# Fitting a helical minibinder to a DUF3793 domain

A protein surface that mixes aromatic and aliphatic side chains with charges and loop backbone poses a problem of compensation. Covering its nonpolar groups is favorable, but any polar group covered along with them needs a partner to replace the water it loses. Here a 70-residue minibinder faces such a surface on a DUF3793 domain-containing protein from Eubacteriales.

Target sequence: MSLDQILAFHCAPTLVGLKPANLISHKPFEVVAATKKALEDNAIDMTLLWHCNCKDLTLVYHREKLWQHLHSPEIWGYLMVQGYPMYSALETIINHLKKRIIELKEFPHEVGLFLGYPLIDVLGFIKNNGQNCKLCGYWKVYGDEREAKCLFDSFSRARDEMCAKVNSGYSVAEILTVAS

Starting binder: MKKKLTEEERDELFEESMFLFADILFYQSPEGEDYITKSPEWKKQKRKYKRLKRRYGGQLSSLLDSLFGD

Predicted structure:
């Protein structure tokens, strides 16, 4: 799959500002200058969370949407208790997540918060060991099903629209430049 | 089982679990759960999890057990 196909299929909700972040697992690639500029112009950053010999794990995030999500009172308080530097810039907060992954040699459950999951759903996942969710979609829902379903539908529409444009020959750079 | 993970084995388990966990989070969608759990790649990694669980039991991450355990 091309980078444009990866971004459209896996990151469209973030690229259009509906979701704070998406995660991609990929072989190393180069981001062409036009795509990098289009992402930056839409407040989208990419940062490497972890690297192995053949694959990268990359966080693709909307700066403003992720900041707002992590700074909601309950999430902010939870991450403070977990030792996150919540008084710092967003990049420093994300770097703490990277350090946690490396130090623990484990995928910490709070990663879901960095992907835009509600705190109740992250805590529900932990409490129930990932079982008995009310709804399984873009994440496992333990809280309000109706609200989650509305969000999931909007994510799927964004994905389908962007994938259709990429499949018809548009780059993500072209799609984001026109749509802005 | 009394075997401890070597540093290399722990790093390998961590590496494999990171990509499996990212794949689950990454591909979860209304239609994606069945795609993920039925894919040849998921089945391959679940077999690897089962082999490591049998050999090293209590040394595996509880998060991996939440994802793959039965």
């Amino acid at each position: 799959m091309s980078l444009d196909q990866i971004l459209a299929f896996h990151c469209a909700p973030t690229l259009v500002g509906l979701k704070p972040a998406n995660l991609i697992s990929h072989k190393p690639f180069e981001v062409v200058a036009a795509t990098k500029k289009a992402l930056e112009d839409n407040a989208i950053d990419m940062t490497l969370l972890w690297h192995c010999n053949c694959k990268d794990l990359t966080l693709v995030y909307h700066r403003e949407k992720l900041w707002q999500h992590l700074h909601s009172p309950e999430i902010w308080g939870y991450l403070m208790v977990q030792g996150y530097p919540m008084y710092s810039a967003l990049e420093t907060i994300i770097n703490h997540l990277k350090k946690r992954i490396i130090e623990l040699k484990e995928f910490p459950h709070e990663v879901g918060l960095f992907l835009g999951y509600p705190l109740i759903d992250v805590l529900g996942f932990i409490k129930n060991n990932g079982q008995n969710c009310k709804l399984c979609g873009y994440w496992k829902v333990y809280g309000d099903e109706r609200e989650a379903k509305c969000l999931f539908d909007s994510f799927s529409r964004a994905r389908d629209e962007m994938c259709a444009k990429v499949n018809s020959g548009y780059s993500v750079a072209e799609i984001l430049t026109v749509a802005s | 089982m009394k075997k401890k993970l070597t540093e290399e084995e722990r790093d390998e388990l961590f590496e494999e679990s990171m990509f499996l966990f990212a794949d689950i989070l990454f591909y979860q969608s209304p239609e994606g759960e069945d795609y993920i759990t039925k894919s040849p790649e998921w089945k391959k990694q679940k077999r690897k999890y089962k082999r490591l669980k049998r050999r090293y039991g209590g040394q595996l991450s509880s998060l991996l057990d939440s994802l793959f355990g039965d």

All structures and binding effects described here are computed, and only experiments could confirm them. Each variant is compared with the parent sequence, the best design up to that point. The starting binder has no reliably predicted binding mode.

## 1. F14I

F14I increases predicted affinity and is carried forward. The binder now adopts a defined pose, with I14 in its first helix resting against target E106. A compact, branched side chain may fit beside this loop more easily than a phenyl ring, although the uncertain starting pose prevents a direct comparison of contacts.

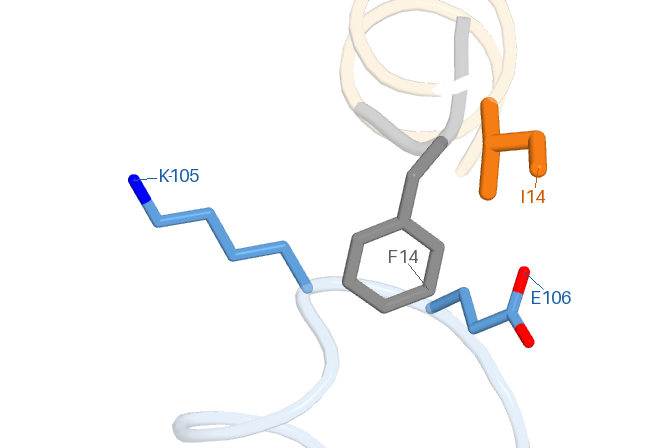
F14I beside target K105 and E106, with the old side chain gray, the new one orange and target residues blue. Each close-up shows one of several predicted models, with close polar atoms joined by dashes; the discussion ignores those that don't recur across predictions.

## 2. F26W/P30E/S62P

This variant is inferior by the score, and its placement becomes uncertain. In the parent sequence, F26 lies against target F107, V111 and L115, P30 meets target Y138, and S62 only grazes the surface. The larger indole could crowd its site, or proline could disturb helix 4, but the effects cannot be separated.

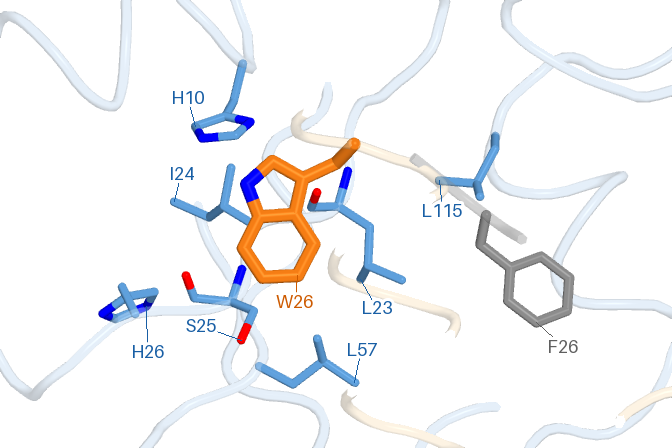
F26W with target H10, L23, L57 and L115.

## 3. E15N

E15N leaves predicted affinity essentially unchanged and is not retained. E15 rests against target W50 and K105, whereas the shorter, neutral asparagine hydrogen-bonds to W50 and touches target C52. Binder I14, S62 and L67 gain contacts, while Y27 stops packing against target H10. The gains and losses appear to balance.

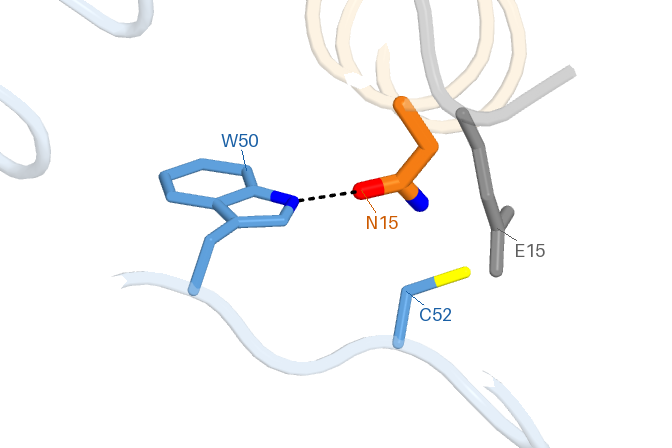
E15N beside target W50 and C52.

## 4. M18F/Y27Q/S62K

Predicted affinity decreases with M18F/Y27Q/S62K, and no dependable pose remains. In the parent sequence, flexible M18 fits against target W50, E106 and F107, where a rigid ring may adapt less well. Replacing Y27 also removes a side chain that packs against target H10, at a position that hydrogen-bonds to the backbone of target F9 and H10.

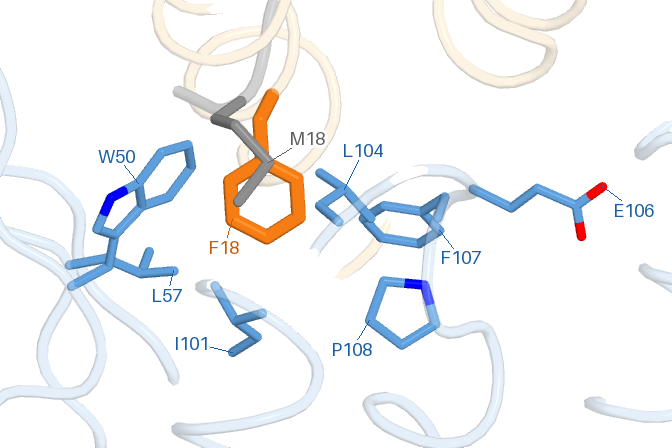
M18F among target W50, I101, E106 and F107.

## 5. M18I/F21Y/Q28M

The combination M18I/F21Y/Q28M is expected to be a weaker binder, and the model cannot place it reliably. M18 and F21 both contact target F107 in the parent sequence, so branching at one and a hydroxyl at the other may disturb a shared nonpolar patch. Q28 only skims the target loop around Y138, and its substitution cannot be judged separately.

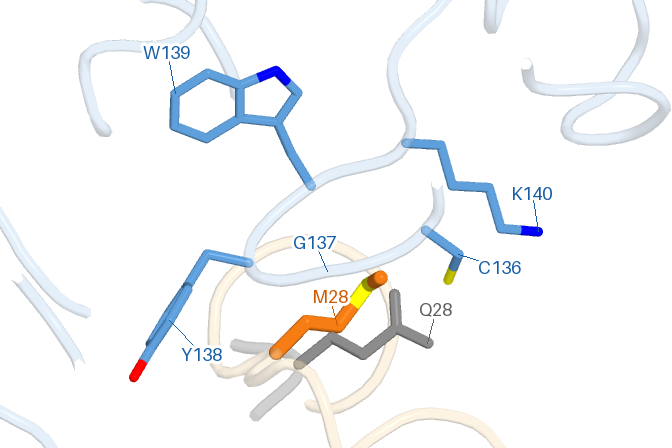
Q28M beside the target segment from C136 to K140.

## 6. F26Y/L63F/S66F

These substitutions are predicted to destabilize the complex, whose geometry becomes unresolved. Besides adding a hydroxyl to F26, they put two large rings on helix 4. There L63 lies against target F107 and F125, while S66 touches F125 and hydrogen-bonds to target K140. Crowding is a plausible cause.

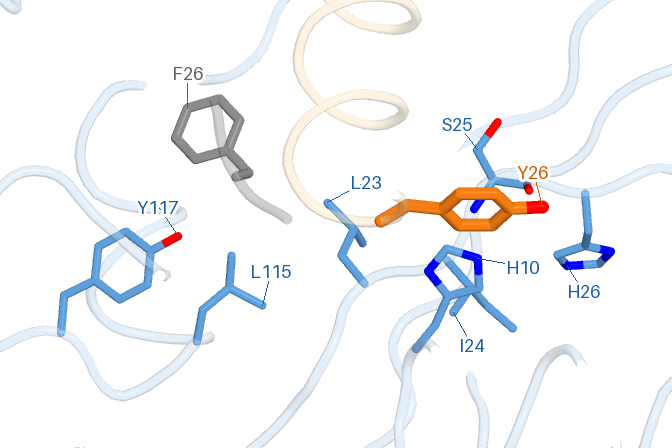
F26Y with target H10, L23, L115 and Y117.

## 7. I14F/E33Y/L63I

With I14F/E33Y/L63I, predicted affinity decreases and the defined pose disappears. E33 has no persistent target contact to lose, and L63I is a conservative exchange beside target F107 and F125. The likeliest cause is the return of phenylalanine next to target E106, since this reverses the substitution isolated in variant 1.

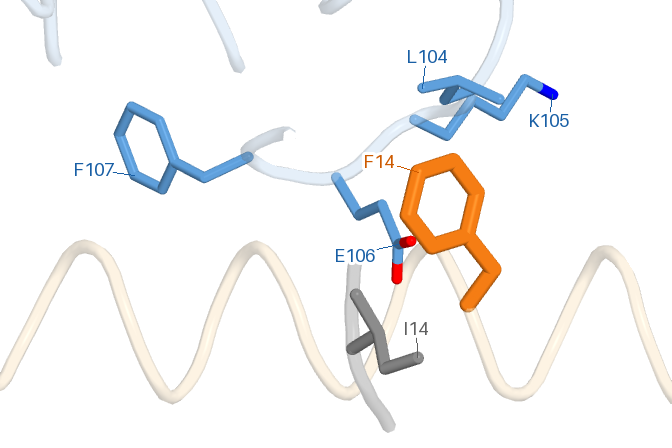
I14F beside target K105, E106 and F107.

## 8. E15Y/Q28H/P30K

E15Y/Q28H/P30K is inferior by the score and yields no trustworthy arrangement. Tyrosine adds bulk where E15 meets target W50 and K105, and histidine replaces the lightly engaged Q28. Lysine exchanges the contact between P30 and target Y138 for a positive charge near target R159, which could be repulsive.

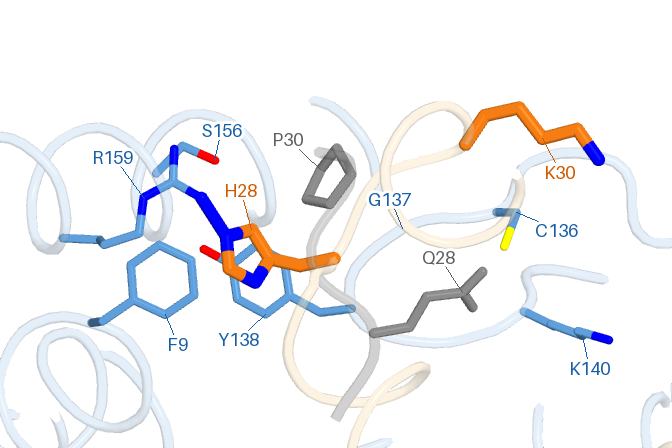
Q28H and P30K near target F9, Y138, K140 and R159.

## 9. A22Y/D23N/S62A

A much weaker binder is expected from A22Y/D23N/S62A, which also lacks a settled pose. Binder D23 and S62 make only marginal contacts in the parent sequence, but the methyl group of A22 sits directly against target L57 and F107. A tyrosine there probably holds the first helix away from the surface, though no variant tests it alone.

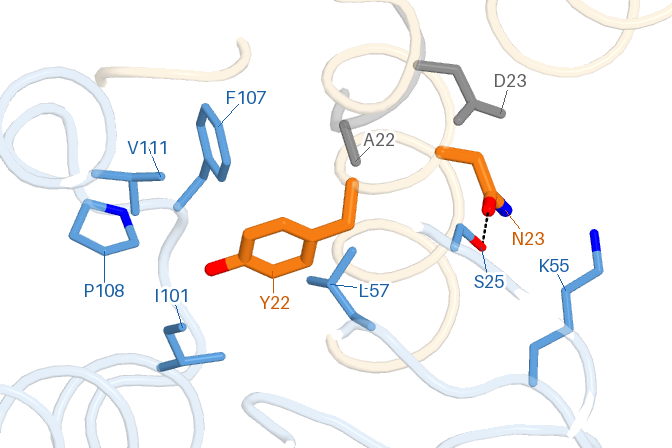
A22Y and D23N near target S25, K55, L57 and F107.

## 10. M18Y/F26V/E31Q

Predicted affinity falls for M18Y/F26V/E31Q, and the binding mode becomes indeterminate. Tyrosine puts a rigid ring where M18 meets target W50 and F107, and valine offers less surface than F26 to target V111 and L115. Glutamine removes the charge behind the salt bridge from E31 to target R159. Any of these could contribute.

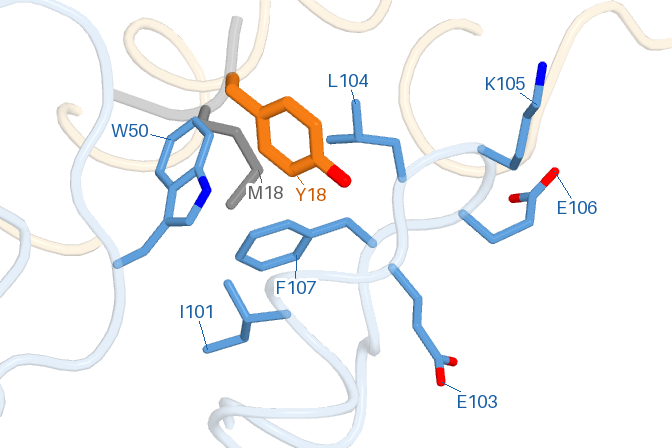
M18Y among target W50, I101, K105 and F107.

## 11. I14V/F26W/L63M

I14V/F26W/L63M is predicted to destabilize the complex, leaving its orientation in doubt. All three positions stay nonpolar, but I14 shrinks beside target E106, F26 grows beside target L115, and L63 loses its branch beside target F125. Preserving hydrophobicity without preserving shape appears insufficient here.

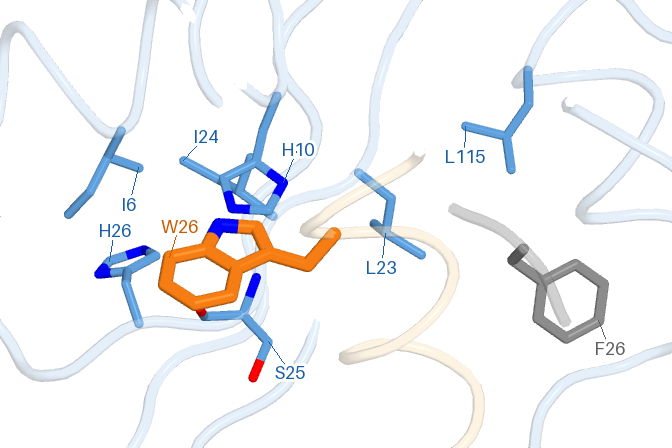
F26W with target I6, H10, L23 and L115.

## 12. E15N/F26D/S66G

Predicted affinity increases greatly with E15N/F26D/S66G, which becomes the parent sequence. The pose shifts, and position 26 changes its role. Where phenylalanine covered target F107, V111 and L115, aspartate forms a salt bridge with target K19 and hydrogen bonds to target N22 and Y117, keeping the backbone bond to Y117. These partners plausibly repay the cost of removing water from a carboxylate.

N15 again hydrogen-bonds to target W50, and G66 bonds to target K140 through its backbone, giving up the serine's packing on target F125. Binder I14 and M18 gain packing against target K105, while E31 loses its salt bridge and L63 its packing on target F107. Because E15N alone is neutral, the gain probably requires F26D, S66G or both.

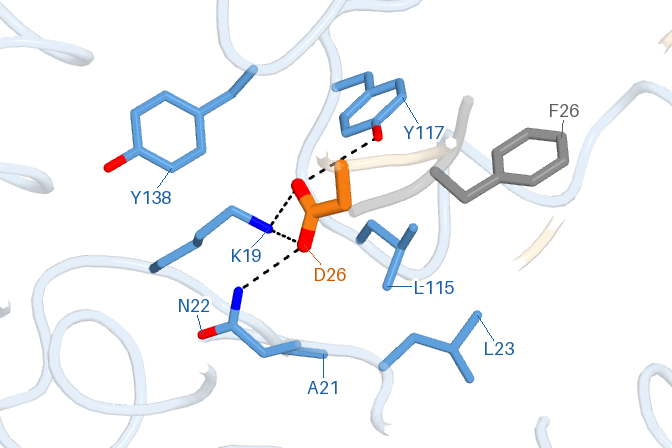
F26D among target K19, N22, L115 and Y117.

## 13. Q28M/P30L/L63I

Q28M/P30L/L63I is superior by the score, and all three substitutions are kept. M28 lies against target C136 and W139, whereas glutamine met Y138. L30 reaches target F9, where proline only brushed R159, and I63 turns glancing contacts into packing against target F107, H109 and F125.

The pose moves again. Binder D26 gains a hydrogen bond to target H10, and F21 and S29 gain packing, though M18 loses several neighbors. Fuller nonpolar contact is a reasonable explanation. Q28M and L63I also occur in the inferior variants 5 and 7, so their value may depend on the accompanying residues.

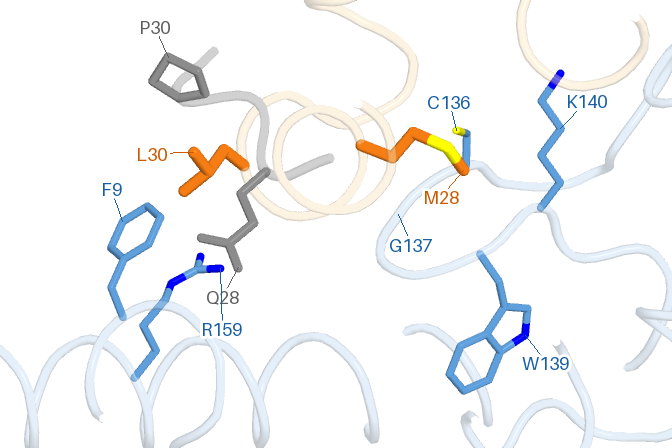
Q28M and P30L with target F9, C136, W139 and R159.

## 14. I14A/F21Y/A22V

This variant is expected to be a weaker binder. A14 still touches target W50 and K105, while Y21 keeps target F107 and V111 but loses L23. V22 extends beyond the alanine's contact with target L23 to I24, S25, L57 and F107. Despite this and a new salt bridge from binder D11 to target K105, binder M28 and E33 lose their hold on target C136. More contact in one place may compromise the fit in another.

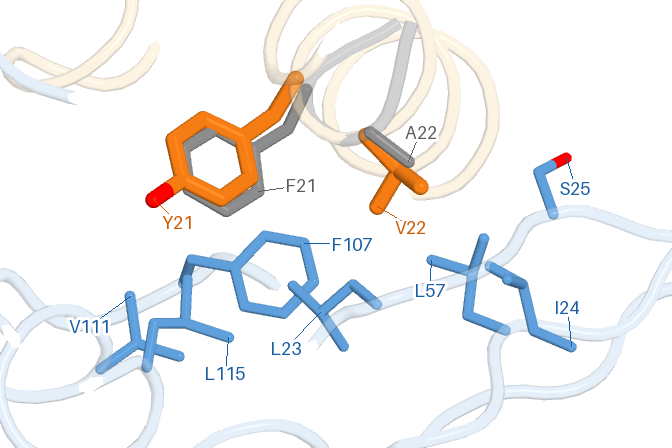
A22V and F21Y near target L23, L57, F107 and V111.

## 15. I14M/G66Y/L67D

I14M/G66Y/L67D is predicted to destabilize the complex severely, and no credible pose survives. G66 skirts the target loop from N129 to Q131, where tyrosine may not fit. L67 covers target F125, a poor partner for a carboxylate. Methionine also alters the shape presented to target W50 and K105, so the cause remains unassigned.

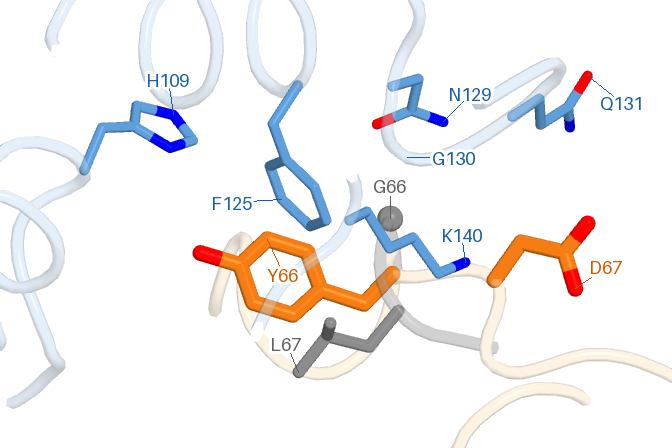
L67D and G66Y near target F125, N129, Q131 and K140.

## 16. G32D/I36Y/S62D

The score is about level for G32D/I36Y/S62D, so the parent sequence stands. D32, in a binder loop, finds no lasting partner, and Y36 touches target C136 as isoleucine does. D62 preserves the backbone hydrogen bond to target E106 but brings two negative charges together. Neither this nor the loss of the bond from binder E33 to target C136 carries an evident net cost.

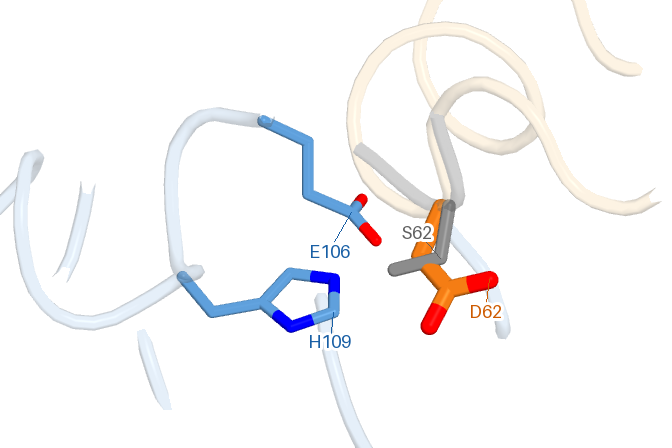
S62D beside target E106 and H109.

## 17. F21Y

F21Y alone decreases predicted affinity. The ring still contacts target L23, F107 and V111, while binder M18 gains target I101 and binder S62 loses its backbone bond to target E106. The added hydroxyl probably pays a desolvation penalty among nonpolar neighbors. This fits variants 5 and 14, which carry the same substitution and are also inferior.

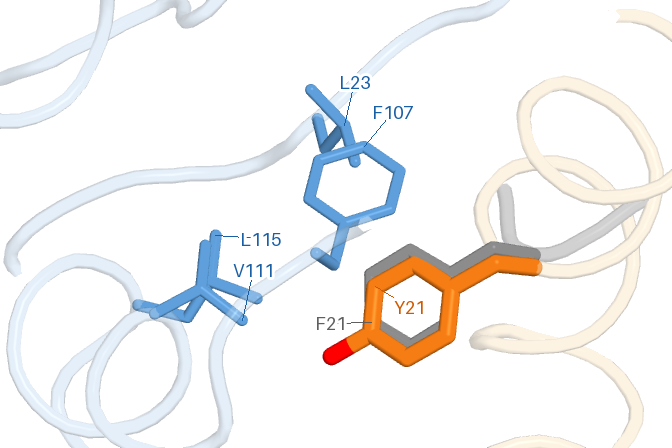
F21Y among target L23, F107, V111 and L115.

## What the target asks of a binder

The best design is variant 13, which carries F14I/E15N/F26D/Q28M/P30L/L63I/S66G. It has a confidently modelled interface and is expected to bind far more strongly than the starting sequence.

Final binder: MKKKLTEEERDELINESMFLFADILDYMSLEGEDYITKSPEWKKQKRKYKRLKRRYGGQLSSILDGLFGD

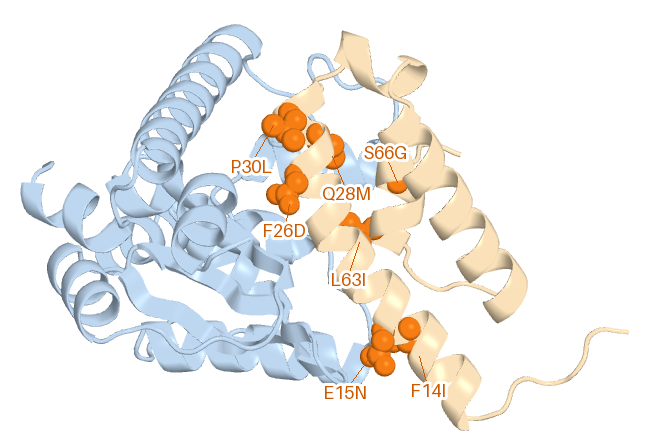
The final complex, with the target pale blue, the binder pale orange and side chains that differ from the start as orange spheres.

The predictions favor a first helix with a closely fitted nonpolar face: I14 against target W50 and K105, flexible M18 against W50 and F107, and F19 against W50 and L57. Binder F21 covers target L23, F107 and V111, with a small A22 beside it. Further along, M28 and L30 supply nonpolar surface to target W139 and F9. On helix 4, the aliphatic I63 and L67 cover target F125, flanking a minimal G66.

The favored polar groups have specific partners. In the final model, binder D26 hydrogen-bonds to target H10, N15 to W50 and S29 to R159, while the backbones of binder E33, S62 and L67 engage target C136, E106 and K140.

The clearest choices to avoid, each isolated by a single substitution, are phenylalanine at binder position 14 and tyrosine at 21. With less certainty, since they appear only in combinations, the predictions also disfavor large rings at 18, 22 and 66 and a negative charge at 67.